# Reshaping a minibinder against polyhydroxyalkanoic acid synthase

Our target was polyhydroxyalkanoic acid synthase from Ignavibacteriota, possibly just one domain of it.

Target sequence: MSRIKKQFQTKYKADELKNWVSAELLPNPMLSQAINQAAWNGYDLFLDTKIGKGNIIIRDYLVDIDFELNFIGSMASKTIEDTLDQEFKKLESKK

Starting minibinder, 82 residues: SEVDAFFEELRKMKLNAVEMLIPFLRFLAERNFSDEEIREATRKFHRFLLSMLPPDERERLKAEAERDAEELIEVVIRELNQ

Folding the sequences together gives this model.
């Protein structure tokens, strides 16, 4: 069983990050096709997906991802991590 | 079999495991398989996925293969019942 635990430092406040997660991160095709349920509790997002379950915790200047992968997700974990890294890189490169 | 033929076509597409799950679910949903047939097809899918791994990765996963197969069956049944 594999786990993705990543923290991303950003230049954005929590409200901006929550909007970005909903509008840009989750719609990424690698991620969106797998999502069964996304449930917000304030700035904490619970995700239940075809490839695992976990949480995205949003604070000012920080996004904390903790996701437990099932067998399918574990086989693709590097691709998932690379997708996350690329999306956060795109976020930080915005003017 | 029809299932085996599907997996041979899937292999040609050079997909990762997440990408392969969707066409597999579609393949099952388009057919009128019994619950037992779905379970058997999914066990074949699990073996097919393992067969695509390097030998050292396959060996590392061998100890948990039965648990992983049962987990995959639960995922597939849940997704087909949506």
């Amino acid at each position: 069983m594999s786990r993705i635990k990543k923290q991303f430092q950003t230049k954005y406040k929590a409200d901006e990050l929550k909007n970005w997660v909903s509008a840009e991160l989750l719609p990424n095709p690698m991620l969106s096709q797998a999502i069964n349920q996304a449930a917000w509790n304030g700035y904490d997002l619970f995700l239940d997906t075809k490839i695992g379950k976990g949480n995205i915790i949003i604070r000012d200047y920080l996004v904390d991802i903790d996701f437990e992968l099932n067998f399918i997700g574990s086989m693709a974990s590097k691709t998932i991590e690379d997708t996350l890294d690329q999306e956060f890189k795109k976020l930080e490169s915005k003017k | 079999s029809e299932v085996d033929a599907f997996f041979e076509e899937l292999r040609k597409m050079k997909l990762n495991a997440v990408e392969m799950l969707i066409p597999f679910l579609r393949f099952l949903a388009e057919r009128n398989f019994s619950d037992e047939e779905i379970r058997e097809a999914t066990r074949k899918f699990h073996r097919f996925l393992l067969s695509m791994l390097p030998p050292d990765e396959r060996e590392r996963l061998k100890a948990e293969a039965e648990r992983d197969a049962e987990e995959l069956i639960e995922v597939v049944i849940r997704e087909l019942n949506q």

The target's site had two characters. Helical residues, including Met30, Phe71, Ile72 and Met75, offered a hydrophobic surface, while Asn36 and Asp48 on strands and Lys50 and Asn70 in loops offered polar partners. The binder met them mainly with its second, third and fifth helices.

Every structure and outcome here came from computation, and none from a laboratory measurement. Each mutant was built on, and compared with, the best design so far, which I'll call the template.

## Leu21→Phe/Leu25→Tyr/His46→Asn

In the binder's second helix, Leu21 and Leu25 rested against the target's Lys50, while His46 in the third met the target's Phe71. Think of these substitutions as a predicted downgrade to binding. The mutant could not be placed reliably on the target. Two aromatic rings may have crowded the lysine, or asparagine may have covered Phe71 poorly.

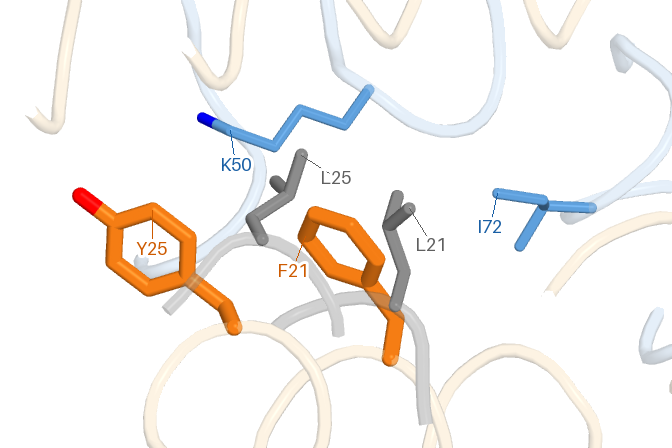
Leu21→Phe/Leu25→Tyr near target Lys50 and Ile72, with old side chains gray, new ones orange and target residues blue. Only one of the repeated predictions is pictured each time, with dashes for its possible hydrogen bonds; the text counts only contacts that most of the models share.

## Leu53→Met/Leu61→Arg/Val75→Phe

The binder's loop residue Leu53 lay against target Met75. Its Leu61 grazed target Phe71, and its Val75 grazed target Lys50 and Asn70. With these substitutions, engagement was predicted to be severely impaired. No dependable binding arrangement emerged. Added bulk and a new charge at the interface's margins were plausible causes, though I couldn't separate them.

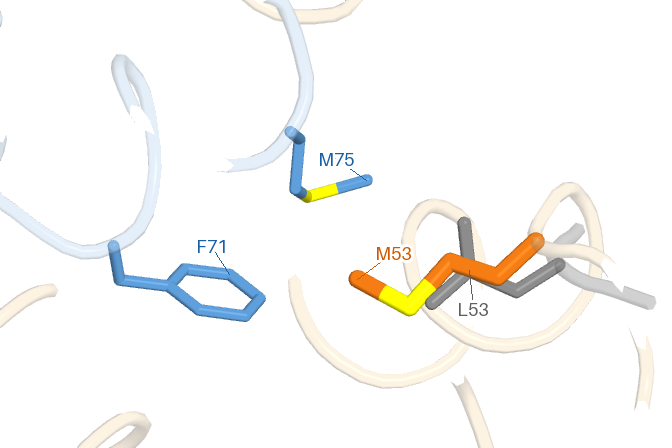
Leu53→Met beside target Phe71 and Met75.

## Glu71→Lys/Leu72→Val/Glu79→Met

All three sat in the binder's fifth helix. Glu71 touched target Asn70 and hydrogen-bonded to the backbone of target Phe71, and Leu72 met target Ile72. Glu79 hydrogen-bonded to target Asn36 and formed a salt bridge with target Lys50. What followed in the prediction was weaker binding, with the binder's position uncertain. Removing both carboxylates probably cost those polar links, and valine offered less reach than leucine.

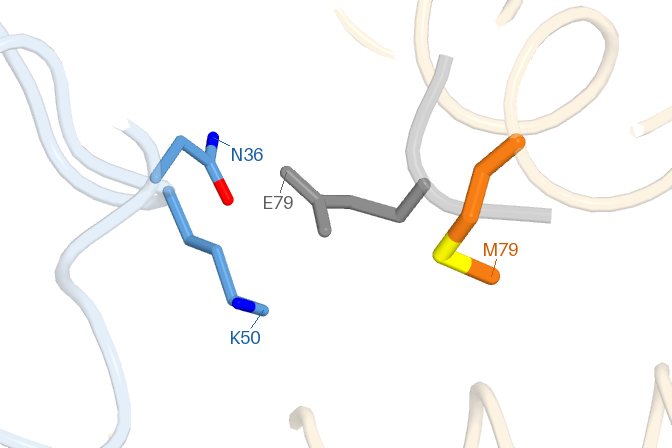
Glu79→Met near target Asn36 and Lys50, with the mutant laid onto the template's pose.

## Leu49→Ile/Leu53→Ala/Arg78→Met

Binder Leu49 and Leu53 shared the target's Met75, with Leu49 also reaching target Phe71, and binder Arg78 paired with target Asp48. Count this set as a predicted step down in binding. Its contacts could not be trusted, but alanine would cover less hydrophobic surface, and methionine cannot make a salt bridge.

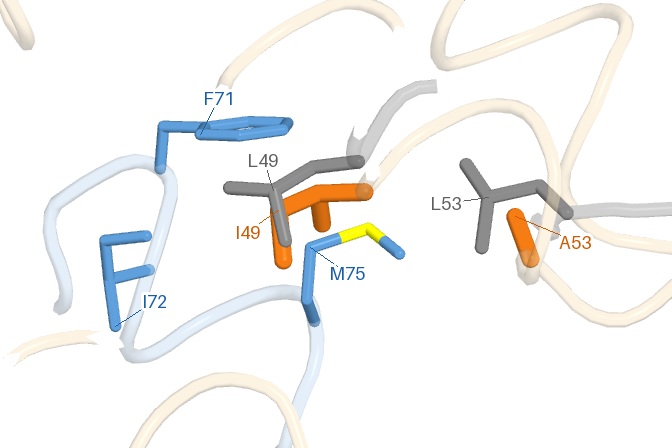
Leu49→Ile/Leu53→Ala near target Phe71, Ile72 and Met75.

## Met13→Gln/Pro23→Ile/Glu64→Gln

Met13 and Glu64 sat in binder loops and Pro23 in the second helix, none in steady contact with the target. Once the binder took on these substitutions, its predicted engagement was greatly enhanced, and this mutant became the template.

The new side chains made no steady contact either. Instead, binder Asn16 now reached target Met30, and binder Ile22 reached target Gln33. Proline lacks the backbone hydrogen that helices use for bonding, so replacing it may have steadied this helix, but no mutant tested that alone.

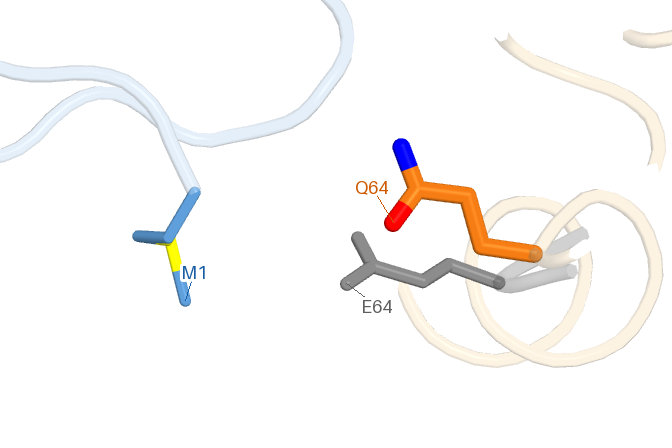
Glu64→Gln near target Met1.

## Asn16→Lys/Leu49→Tyr/Leu53→Ile

Here we changed the binder's Asn16, which touched target Met30, and both leucines lying against target Met75. What followed was a large loss of predicted binding, and no convincing complex. Tyrosine's larger ring and isoleucine's branching near the backbone may have fitted poorly around Met75, though the lysine could also have contributed.

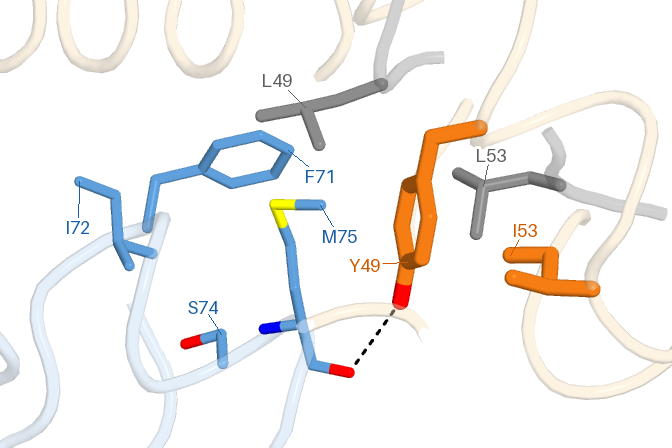
Leu49→Tyr/Leu53→Ile near target Phe71, Ile72, Ser74 and Met75.

## Val18→Leu

Val18, in the binder's second helix, contacted the target's Met30, Gln33 and Ile51. Think of leucine here as a predicted upgrade to binding, and it entered the template.

Leu18 kept Gln33 and Ile51 but traded Met30 for target Ala34. Elsewhere, binder Asn16 let go of target Met30, and binder Leu25 of target Lys50. Leucine's extra carbon probably filled this hydrophobic patch better, and it also suits a helix better than valine.

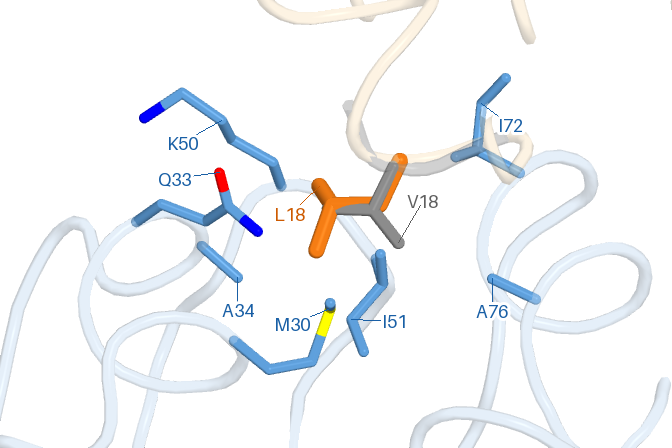
Val18→Leu among target Met30, Gln33, Ala34 and Ile51.

## Leu61→Asn

Leu61, in the binder's fourth helix, only brushed target Phe71. With asparagine there, predicted engagement was essentially preserved, and we kept the template with its leucine. Asn61 brushed the same ring, suggesting that so marginal a contact did not need a hydrophobic side chain.

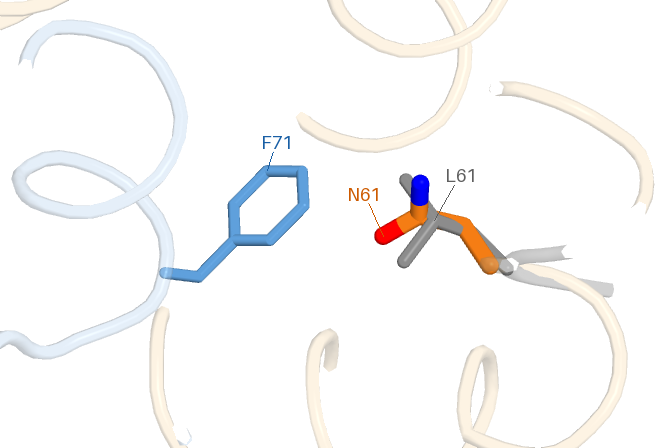
Leu61→Asn beside target Phe71.

## Leu72→Met

Next the binder was changed at Leu72, which rested on target Ile72. The computed result was weaker binding. Methionine kept that contact and even added target Phe71, so the contacts did not explain the loss. Perhaps its flexible chain fitted less snugly than branched leucine.

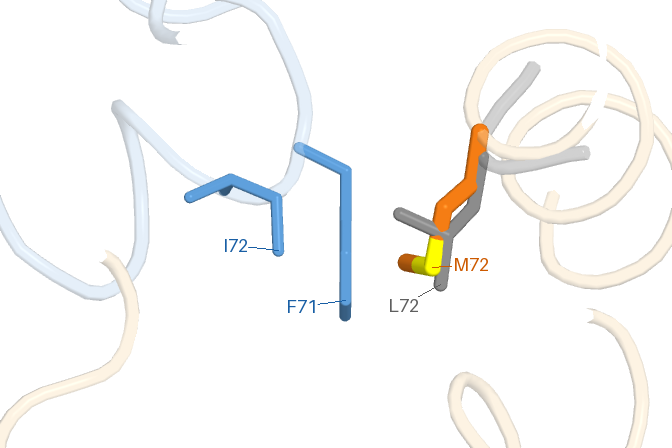
Leu72→Met against target Phe71 and Ile72.

## Leu18→Val/Ile22→Phe/Phe48→Ala

Binder Leu18 touched target Gln33, Ala34 and Ile51, and binder Ile22 touched target Gln33 and Lys50. Phe48, in the binder's third helix, had no steady target partner. Consider this combination a major predicted downgrade, with no reliable placement. Valine undid an earlier gain, but it had supported a complex before, so I suspected crowding at position 22 or lost internal support at 48 as well.

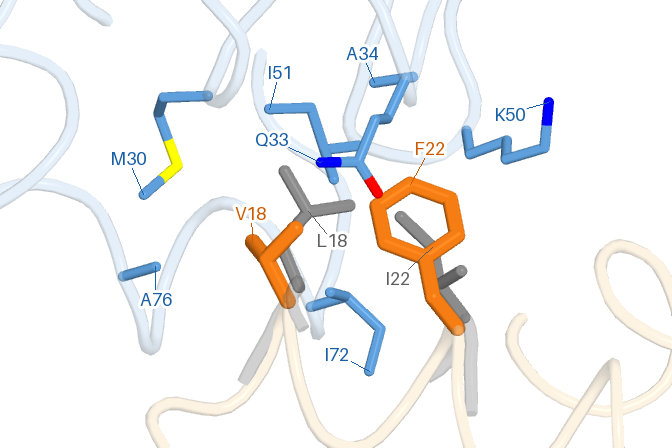
Leu18→Val/Ile22→Phe near target Gln33, Ala34, Lys50 and Ile51.

## Met20→Lys/Asp56→Glu/Gln82→Met

The binder's Met20 and Asp56, in its second and fourth helices, had no steady target contacts, and its terminal Gln82 just skimmed target Asn36. When the binder took on all three, its predicted engagement was enhanced, giving us a new template.

Met82 settled against Asn36, and the salt bridge from binder Arg78 to target Asp48, seen at the start, reappeared. Lys20 and Glu56 stayed clear of the target. Methionine may have helped seat the binder's end, although the credit belonged to the set.

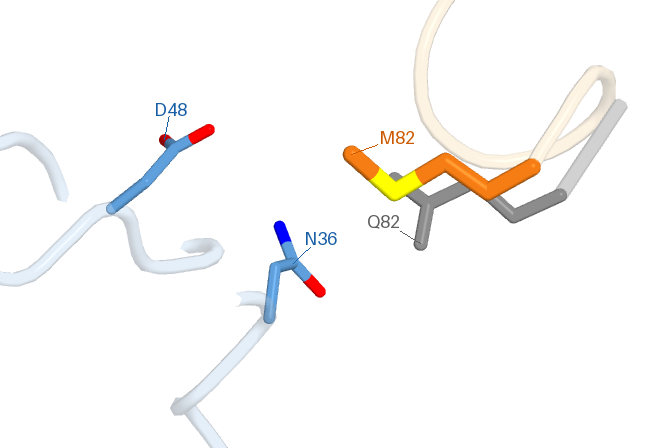
Gln82→Met near target Asn36 and Asp48.

## Ala17→Asp/Glu71→His/Val75→Trp

Binder Ala17 sat against target Met75, binder Glu71 held the backbone of target Phe71, and binder Val75 lightly touched target Lys50 and Asn70. What followed these substitutions was a steep fall in predicted binding. The binder's position was unresolved. Aspartate would bring charge to a hydrophobic contact, histidine might miss the hydrogen bond, and tryptophan might not fit.

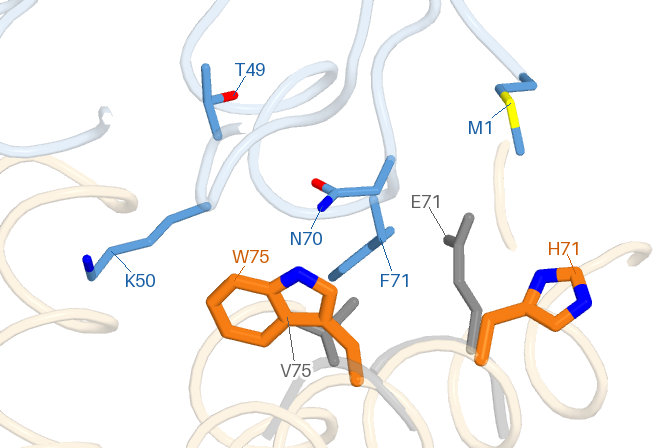
Val75→Trp/Glu71→His near target Lys50, Asn70 and Phe71, with the mutant laid onto the template's pose.

## Thr42→Ile/His46→Pro/Met82→Gln

In the binder's third helix, Thr42 had no steady target contact and His46 leaned on target Phe71, while binder Met82 met target Asn36. Think of this trio as a large predicted setback for binding.

Pro46 still touched Phe71, but Ile42 and Gln82 had no steady partners, and the binder shifted. Its Leu18 left target Gln33 and Ala34 for Met30, its Ile22 lost target Lys50, and its Asn16 found a hydrogen bond to target Thr79. Proline may have distorted the helix and so displaced the interface.

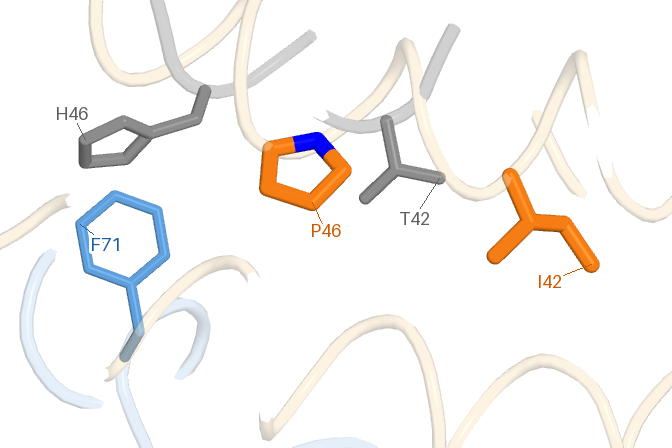
His46→Pro/Thr42→Ile near target Phe71.

## Leu18→Met/Glu19→Gly/Glu71→Tyr

Binder Leu18 now nestled among target Gln33, Ala34, Lys50 and Ile51, and its neighbor Glu19 grazed target Met30 and Gln33. Binder Glu71 still bonded to the target's backbone. With all three replaced, engagement was expected to be badly impaired, and no credible pose was found. Glycine may have loosened the helix, while tyrosine probably could not reproduce glutamate's bond.

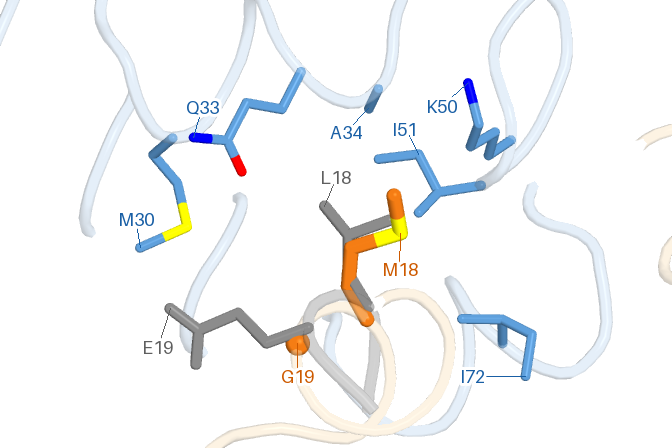
Leu18→Met/Glu19→Gly near target Met30, Gln33, Ala34 and Ile51.

## Ile22→Phe/Glu71→Arg/Glu79→Trp

This mutant changed binder Ile22, beside target Gln33 and Lys50, and the glutamates linked to the target's Phe71 backbone, Asn36 and Lys50. What followed was a sharp drop in computed binding, with no trustworthy arrangement. Arginine reversed one charge and tryptophan erased the other, while two large rings may have crowded Lys50.

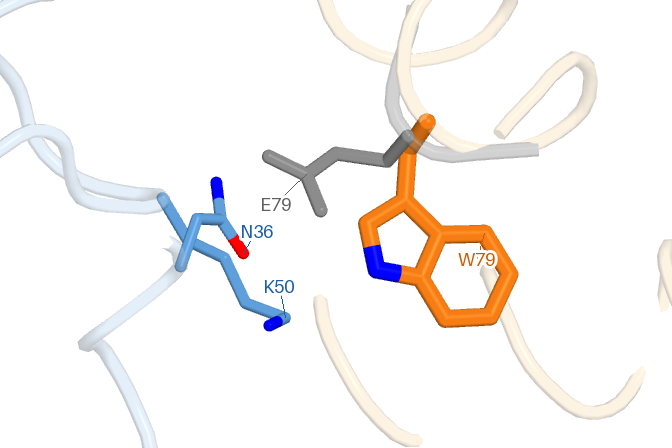
Glu79→Trp near target Asn36 and Lys50, with the mutant laid onto the template's pose.

## Leu53→Phe/Glu71→Asp/Glu79→Gln

Binder Leu53, against target Met75, became aromatic, while the same two hydrogen-bonding glutamates received close relatives. Regard this set as a severe predicted downgrade. The complex was again uncertain. Aspartate keeps the charge but shortens the reach, and glutamine keeps the reach but loses the charge. Both properties may have mattered, though phenylalanine could have been responsible too.

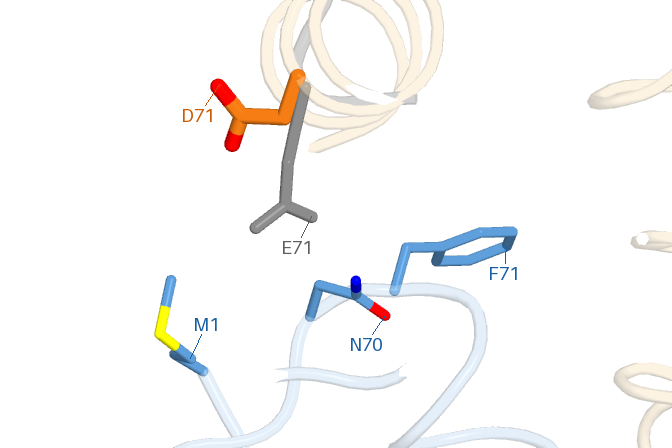
Glu71→Asp near target Asn70 and Phe71, with the mutant laid onto the template's pose.

## What this target wanted from a binder

The best design carried Met13→Gln/Val18→Leu/Met20→Lys/Pro23→Ile/Asp56→Glu/Glu64→Gln/Gln82→Met. It had a confidently modelled interface and was predicted to bind far better than the start.

Final sequence: SEVDAFFEELRKQKLNALEKLIIFLRFLAERNFSDEEIREATRKFHRFLLSMLPPEERERLKAQAERDAEELIEVVIRELNM

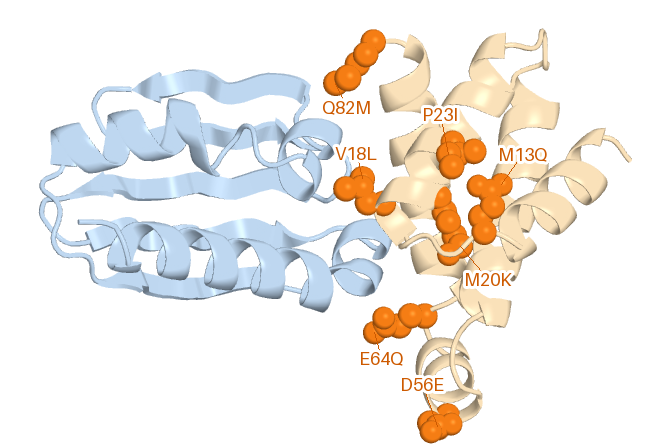
The whole final complex, with the target pale blue, the binder pale orange and side chains that differ from the start as orange spheres.

The predictions favored mostly aliphatic binder side chains on the target's hydrophobic surface: Ala17, Leu49 and Leu53 around Met75, Leu21 and Leu72 against Ile72, and Ile22 and Leu25 along Lys50. Single substitutions gave the firmest evidence, favoring leucine over valine at binder position 18 and over methionine at 72, while position 61 tolerated asparagine. Binder His46 and Asp68 flanked target Phe71.

On the polar side, the predictions favored binder Glu71 for the target's Phe71 backbone, Arg78 for target Asp48, and Glu79 for target Asn36 and Lys50, with Met82 also beside Asn36. These preferences were less certain, because those positions only ever changed alongside others.

With that same caution, the predictions favored avoiding new aromatic bulk at the interface, charge against target Met75, replacement of either key glutamate, and proline or glycine within the binding helices.